The target is a YhcH/YjgK/YiaL family protein.

Target sequence: MIYDTLNNLPNYLGMSDNLDAVIEFVMARDINNLPAGKTRIDGDKAVVTVSTVTPQTSDKALFQRRDDHLTLETDLEGSELFEVSLGELTPTRPADEAADLTVGTAGTSIAGMLCEGRFALYLAGEPYKSGLKAQGCGKLKKAVFSIELDEDEEAE

Starting nanobody (VHH), numbered sequentially rather than by an antibody scheme: EVQLVESGGGLVQPGGSLRLSCTTSTSSSNVKLSGWYRQAPGKQRELVASILSSGSKEYADSMKGRFTISRDNARNTVFLEMNNLTTEDTAVYYCNAYVRRSIGRVEQYWGQGTQVTVSS

Structure prediction before any mutation:
Amino acid sequence: MIYDTLNNLPNYLGMSDNLDAVIEFVMARDINNLPAGKTRIDGDKAVVTVSTVTPQTSDKALFQRRDDHLTLETDLEGSELFEVSLGELTPTRPADEAADLTVGTAGTSIAGMLCEGRFALYLAGEPYKSGLKAQGCGKLKKAVFSIELDEDEEAE
Amino acid sequence: EVQLVESGGGLVQPGGSLRLSCTTSTSSSNVKLSGWYRQAPGKQRELVASILSSGSKEYADSMKGRFTISRDNARNTVFLEMNNLTTEDTAVYYCNAYVRRSIGRVEQYWGQGTQVTVSS
């Protein structure tokens, strides 16, 4: 995972074209002004969803994994805890292929806090929990960027 | 030290056109994101257009269809073509670039600005 401040997003330019489009989008505007729901940044390749969620405790949350997307998350209001696994995810239900989503159990390897002005970038294949209850935070407003993996320029 | 040099500003009549240029002192391969901003007297600096190294572009809503951002990598230059200019486009126009300095370090640079004045 990558964990940094929003002001440091330009340091990650050049890693992928679809991530670059998200970085440009964030640098060009105040993301606090984004409407609730989905906004397309580059068709289906880069989409942001703004929502309000009730955080849950880690024991009630499942790890999530996406095999074909990067996920960039930032809190517009409130704070949350997150967990990342370096291990394998054991699915607890069939994968949702349309959403590129597998959920299940995994061993926690790292934990941290996300709040206003910070972002977490969860990599493809990386199990994580987000939106976890931080002390004194009962409501979150989040921006979640879904970022399609770039096509590999090397032929198979 | 990276330097950005703007040119092409000046006085133009309403309905006219200008082409602004911004030349960087570093290779275009190091420039990850370029943009044009403007600041009119008494207003905040606002984005006009930006262009990624991939060629992907963003425009402020009020500029769509009138302004075009482009780049010439061989000359380390970014252009802003401005058409159908009005007095509301009168401002100082600033070039901006995010330049890779080393692995994991991208830094932002600003030009000195070029004046665009639209009047009859």

All structures and binding effects described here were predicted by computation, and none was measured.

## Round 1: E58D

With E58D introduced in CDR2, the binder's predicted affinity rose. The starting design had no reliable binding pose, whereas this variant had one, with Asp58 forming a salt bridge to the target's Arg29. It also rested against the target's Glu24 despite their like charges. Aspartate is one methylene shorter than glutamate, so it may have balanced that attraction and repulsion better. This variant became the incumbent.

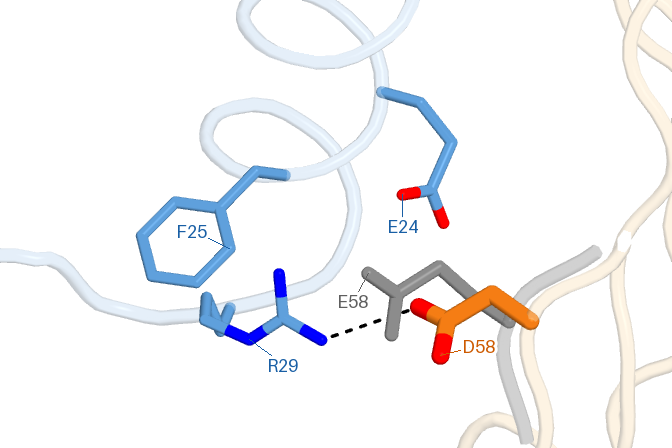
E58D with target residues Glu24, Phe25 and Arg29, showing the old side chain in gray, the new one in orange and the target's residues in blue. Each close-up shows one of several predicted models, with close polar atoms joined by dashes; some don't hold up in repeat predictions, and the text doesn't count them.

## Round 2: S54F and V106S

Together, S54F in CDR2 and V106S in CDR3 made the modelled binder far less sticky toward the target. Ser54 had only grazed the target's Asp17, while Val106 had packed against its Pro10 and Asn11 and made a backbone hydrogen bond to Asn11. The variant had no dependable pose. Lost packing at 106 or added bulk at 54 could have been responsible, and both replacements were dropped.

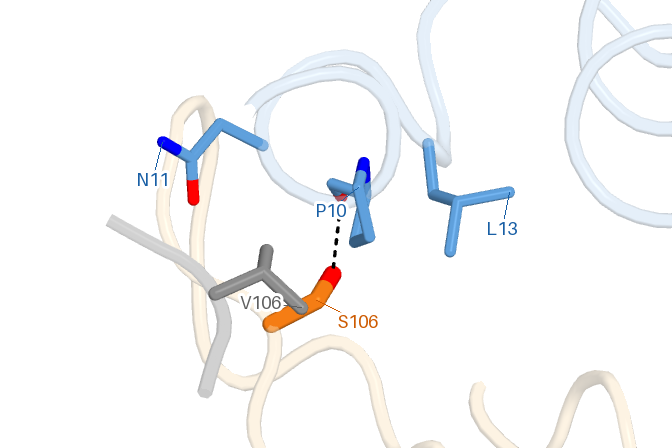
V106S with target residues Pro10, Asn11 and Leu13.

## Round 3: S53R and Y98V

The predicted outcome for S53R in CDR2 with Y98V in CDR3 was a loss against the incumbent. Ser53 had brushed the target's Asp20, and Tyr98 had leaned on its Pro10. No convincing pose remained. Valine probably could not match the reach of an aromatic ring, though the large arginine may also have interfered. Neither was kept.

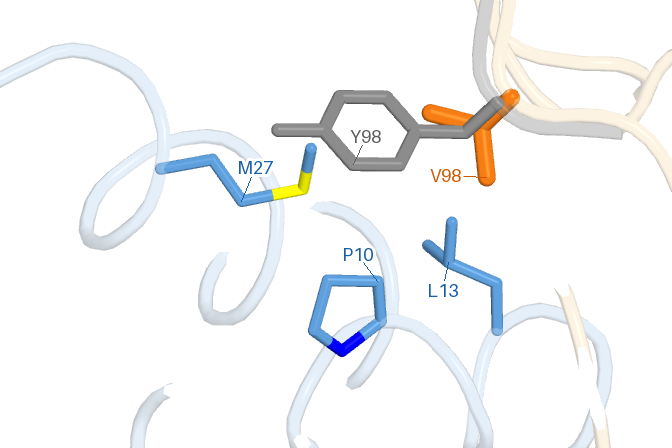
Y98V with target residues Pro10, Leu13 and Met27.

## Round 4: V106L

V106L was predicted to leave the binder much less able to bind. Valine had fitted against the target's Pro10 and Asn11, but with leucine the complex could not be placed reliably. Leucine is longer and branches farther from the backbone, which suggests that shape mattered more here than hydrophobicity alone. The incumbent retained valine.

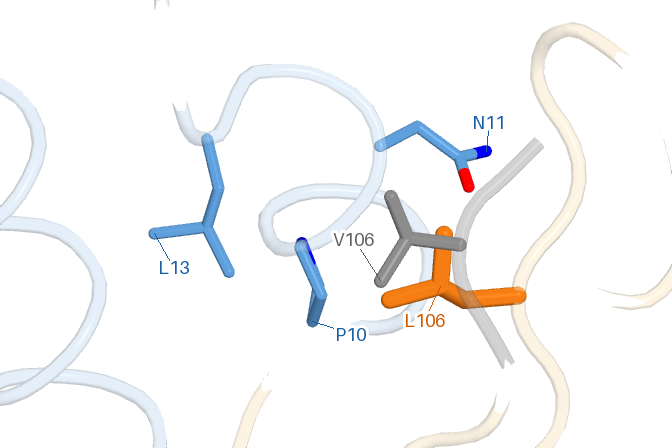
V106L with target residues Pro10, Asn11 and Leu13.

## Round 5: G104F and V106T

Computed affinity rose when G104F and V106T were introduced into CDR3. Gly104 had offered only a backbone hydrogen bond to the target's Asn11; Phe104 preserved it and added packing against the target's Tyr12. Thr106 gave up valine's packing on Asn11 but kept the backbone bond to it, still packed against the target's Pro10, and gained a hydrogen bond to the Pro10 backbone.

Both changes made chemical sense, since one paired two aromatic rings and the other added a hydroxyl within a valine-like shape. This round could not divide the credit, and both were carried forward.

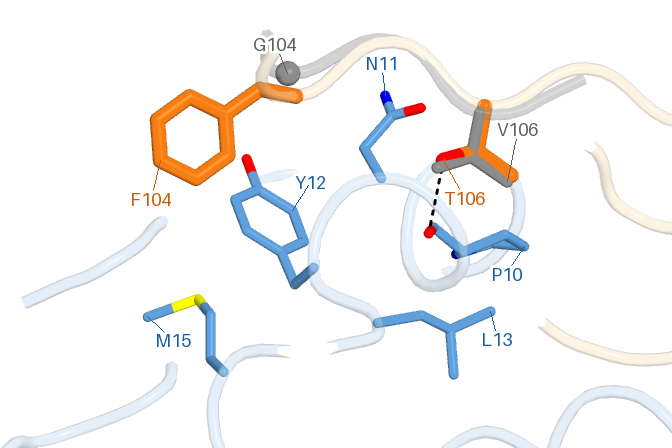
G104F and V106T with target residues Pro10, Asn11, Tyr12, Leu13 and Met15.

## Round 6: F104R

F104R rendered the binder less sticky in the prediction. Phenylalanine's packing against the target's Tyr12 and its backbone bond to Asn11 both disappeared, leaving arginine in only faint contact with Asn11. A flexible, charged chain was apparently a poor substitute for the nonpolar ring, and Phe104 stayed.

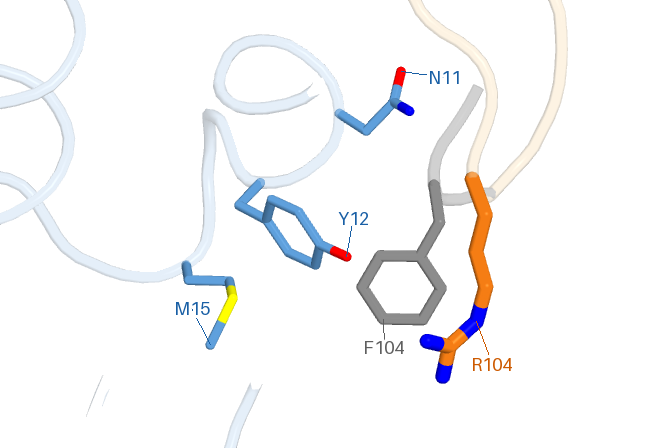
F104R with target residues Asn11, Tyr12 and Met15.

## Round 7: R100I

Compared with the incumbent, R100I in CDR3 was a loss for predicted binding. Arg100 had hydrogen-bonded to the target backbone at Asn11 and Leu13. Isoleucine, whose side chain cannot donate hydrogen bonds, merely skimmed Leu13. The binder's Phe104 also lost its backbone bond to Asn11, so the arginine may have helped position the rest of the loop. Arg100 was retained.

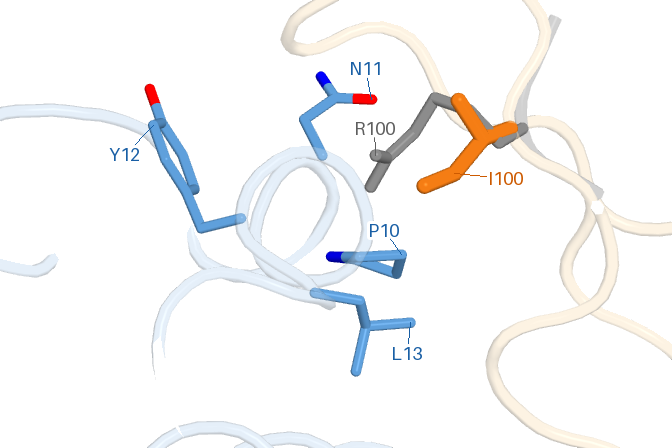
R100I with target residues Pro10, Asn11, Tyr12 and Leu13.

## Round 8: L33F

The CDR1 variant L33F was expected to be far less able to bind the target. Leu33 had packed against the target's Glu24, a charged residue whose methylene groups still offer nonpolar surface. Phenylalanine yielded no trustworthy pose, perhaps because its larger, rigid ring did not fit that space. It was discarded.

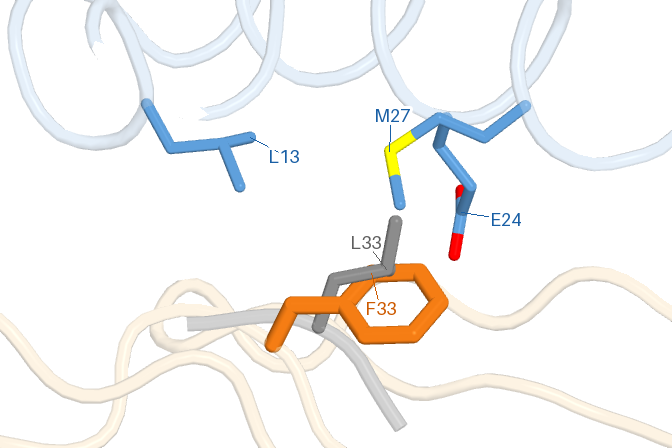
L33F with target residues Leu13, Glu24 and Met27.

## Round 9: L33H

With L33H in place, predicted affinity fell sharply. Histidine could in principle hydrogen-bond to the target's Glu24, but exchanging leucine's packing for that possibility left no reliable pose. A polar ring and a nonpolar ring had now both fared badly, pointing to a preference for leucine's aliphatic shape. The incumbent was unchanged.

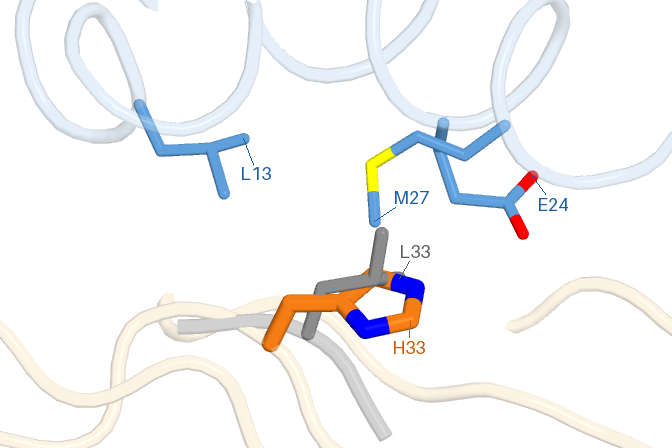
L33H with target residues Leu13, Glu24 and Met27.

## Round 10: K32M and R105I

K32M in CDR1 and R105I in CDR3 together made the modelled binder stickier. Met32 packed against the target's Leu13, as lysine had, and Ile105 touched the target's Asn11 as lightly as arginine had. The contacts therefore did not explain the gain. An uncharged methionine may be a better neighbour for leucine, but neither replacement was tested alone. Both joined the incumbent.

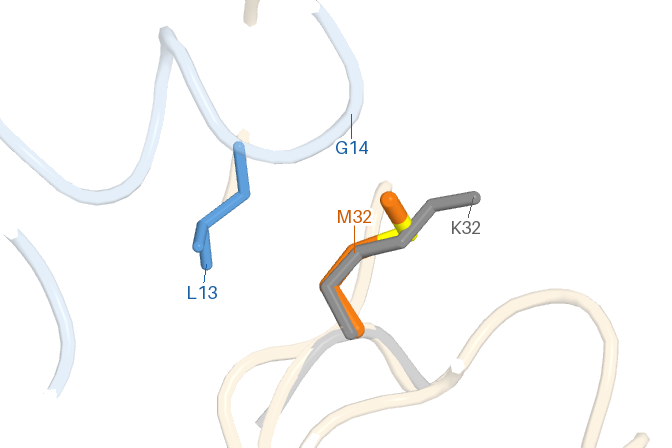
K32M with target residues Leu13 and Gly14.

## Round 11: S54M and R100D

The computed binding outcome for S54M with R100D was a large loss. In this incumbent, Ser54 lay at the fringe of the target's Asp17, and Arg100 hydrogen-bonded to the target backbone at Leu13. The variant had no credible pose. Aspartate is short, negative and unable to donate to a backbone carbonyl, so damage at 100 would agree with round 7, although Met54 could have contributed. Both were rejected.

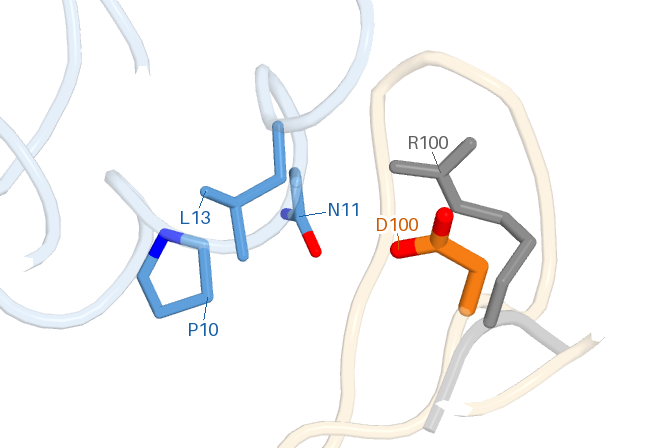
R100D, with the variant laid onto the earlier design's pose, beside target residues Pro10, Asn11 and Leu13.

## Round 12: L33F and F104Y

Combining L33F and F104Y was predicted to leave the binder far less able to bind. Leu33 had rested on the target's Glu24 and Phe104 on its Tyr12, and no dependable pose survived their replacement. L33F alone had done similar damage in round 8, so this result said little about tyrosine at 104. The incumbent stood.

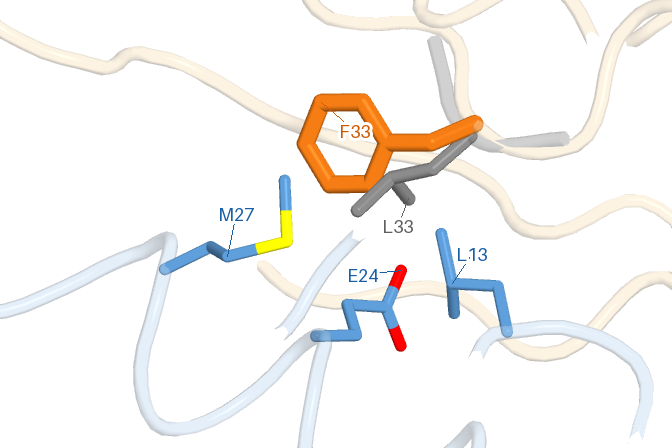
L33F, from the paired replacement, with target residues Leu13, Glu24 and Met27.

## Round 13: T106V

With the reversion T106V introduced, predicted affinity held about steady. Valine lost the hydrogen bond to the backbone of the target's Pro10, but packed against both Pro10 and Asn11 and kept the backbone bond to Asn11. The hydroxyl thus seemed dispensable, hinting that G104F had mattered more in round 5. However, the binder's Phe104 also lost its packing on the target's Tyr12 here without a clear penalty, so that contact was unlikely to be the whole explanation. Thr106 stayed.

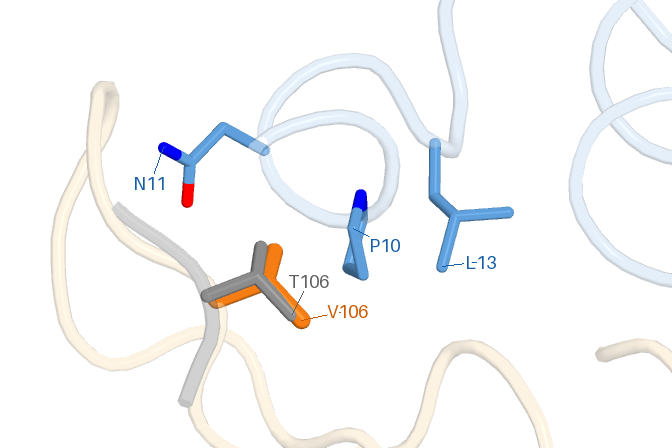
T106V with target residues Pro10, Asn11 and Leu13.

## Round 14: Y98F

Y98F left the modelled binder about as sticky as before. Phenylalanine packed against the target's Pro10 and Met27, just as tyrosine did in the incumbent. Both partners are nonpolar, so the ring probably did the work with little help from the hydroxyl. The incumbent kept Tyr98.

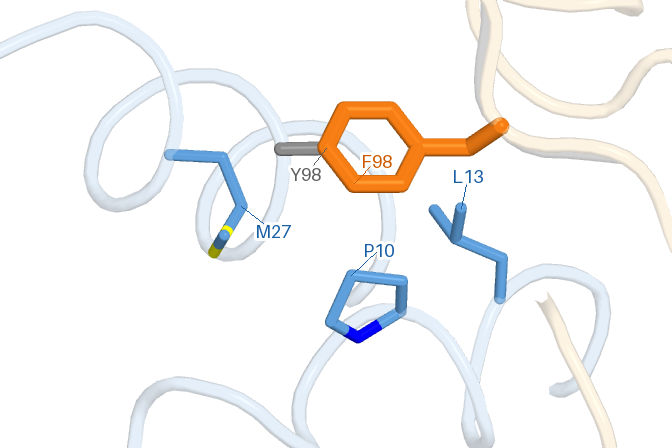
Y98F with target residues Pro10, Leu13 and Met27.

## Round 15: I51T and F104Y

Against the incumbent, I51T in CDR2 with F104Y came out as a predicted loss. Position 51 made only marginal contact with the target's Glu24 before and after. Tyr104 lost phenylalanine's packing on the target's Tyr12 and just grazed Asn11. The added hydroxyl may have displaced the ring, or threonine may have disturbed the nanobody's own packing beneath CDR2. Neither replacement went forward.

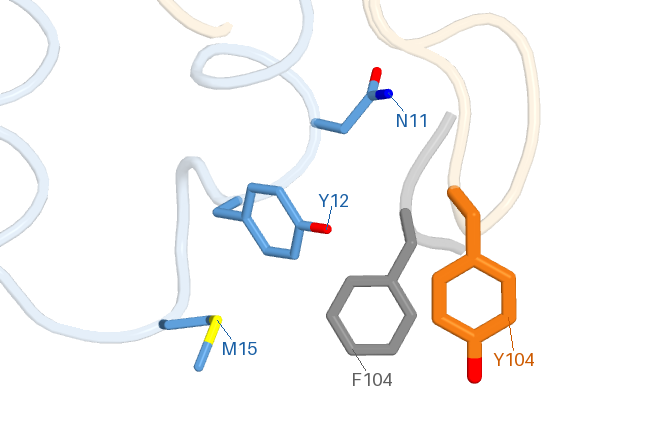
F104Y with target residues Asn11, Tyr12 and Met15.

## Round 16: Y98L and F104M

The variant carrying Y98L and F104M was expected to be less able to bind. Leu98 still met the target's Pro10 but traded Met27 for Leu13, while Met104 maintained packing against the target's Tyr12. Flat rings may have matched these surfaces better than flexible chains, though the cost could not be assigned to either position. Both aromatic residues were retained.

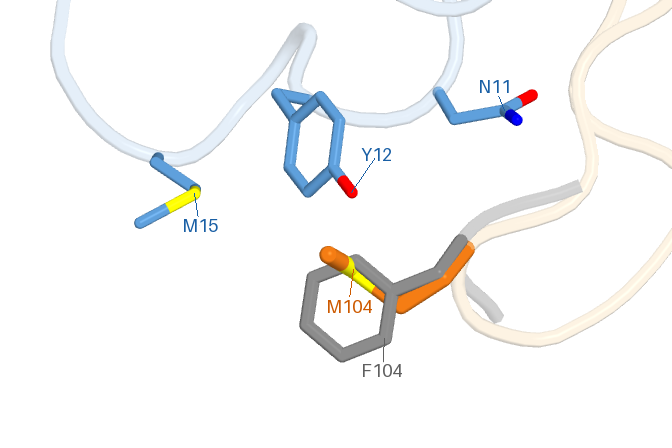
F104M with target residues Asn11, Tyr12 and Met15.

## Round 17: R101K

With R101K introduced in CDR3, predicted affinity rose. Neither arginine nor lysine made a persistent contact with the target, and the positive charge was conserved, so the contacts offered no explanation. An indirect effect on loop conformation was possible but unproven. Lys101 was kept.

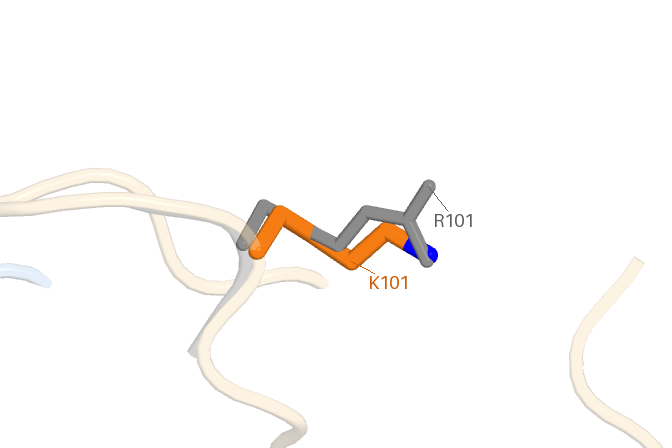
R101K, with no target residue close enough to be drawn.

## The resulting design

The best design overall was the round 17 variant, which carried K32M, E58D, R101K, G104F, R105I and V106T. It was predicted to bind far better than the starting nanobody, although confidence in its modelled interface was only moderate.

Final sequence: EVQLVESGGGLVQPGGSLRLSCTTSTSSSNVMLSGWYRQAPGKQRELVASILSSGSKDYADSMKGRFTISRDNARNTVFLEMNNLTTEDTAVYYCNAYVRKSIFITEQYWGQGTQVTVSS

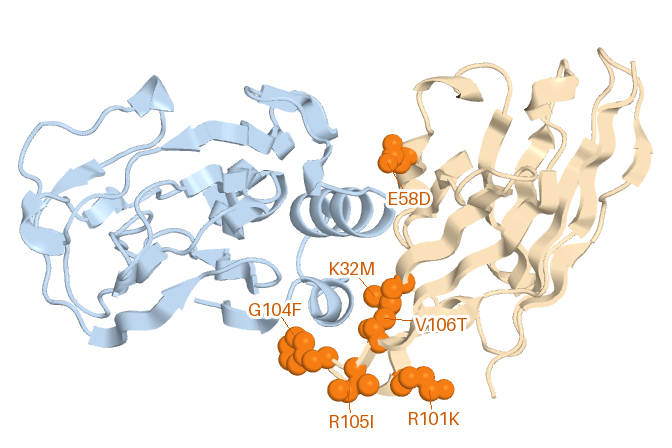
The whole final complex, with the target in pale blue, the binder in pale orange and the side chains that differ from the start as orange spheres.

## What this target wants from a binder

The predictions favored a binder that covered the target's Pro10 to Leu13 stretch with a mixture of packing and backbone hydrogen bonds. Binder position 98 suited an aromatic ring, either tyrosine or phenylalanine, against the target's Pro10 and Met27. Position 100 favored arginine, a long donor able to reach the target backbone at Leu13. Phenylalanine did best at 104, beside the target's Tyr12, and 106 suited a small beta-branched residue, either threonine or valine. The binder's Met32 covered the target's Leu13, although its benefit was seen only together with Ile105.

Around the target's Asp20 to Arg29 stretch, the predictions favored leucine at binder position 33 against Glu24 and a short acid at 58 paired with Arg29. Three unvaried binder residues completed that surface: framework Leu47 packed against the target's Ala28, Ser50 hydrogen-bonded to its Glu24, and Leu52 lay against its Asp20 and Glu24. Away from these contacts, lysine was preferred to arginine at binder position 101 for reasons that remained unclear.

The clearest things to avoid, judging from single replacements in the binder, were phenylalanine or histidine at 33 and leucine at 106, followed by isoleucine at 100 and arginine at 104. Aspartate at 100, serine at 106, aliphatic residues at 98, tyrosine or methionine at 104, threonine at 51 and larger residues at 53 or 54 appeared only in losing pairs, so the predicted case against each was less certain.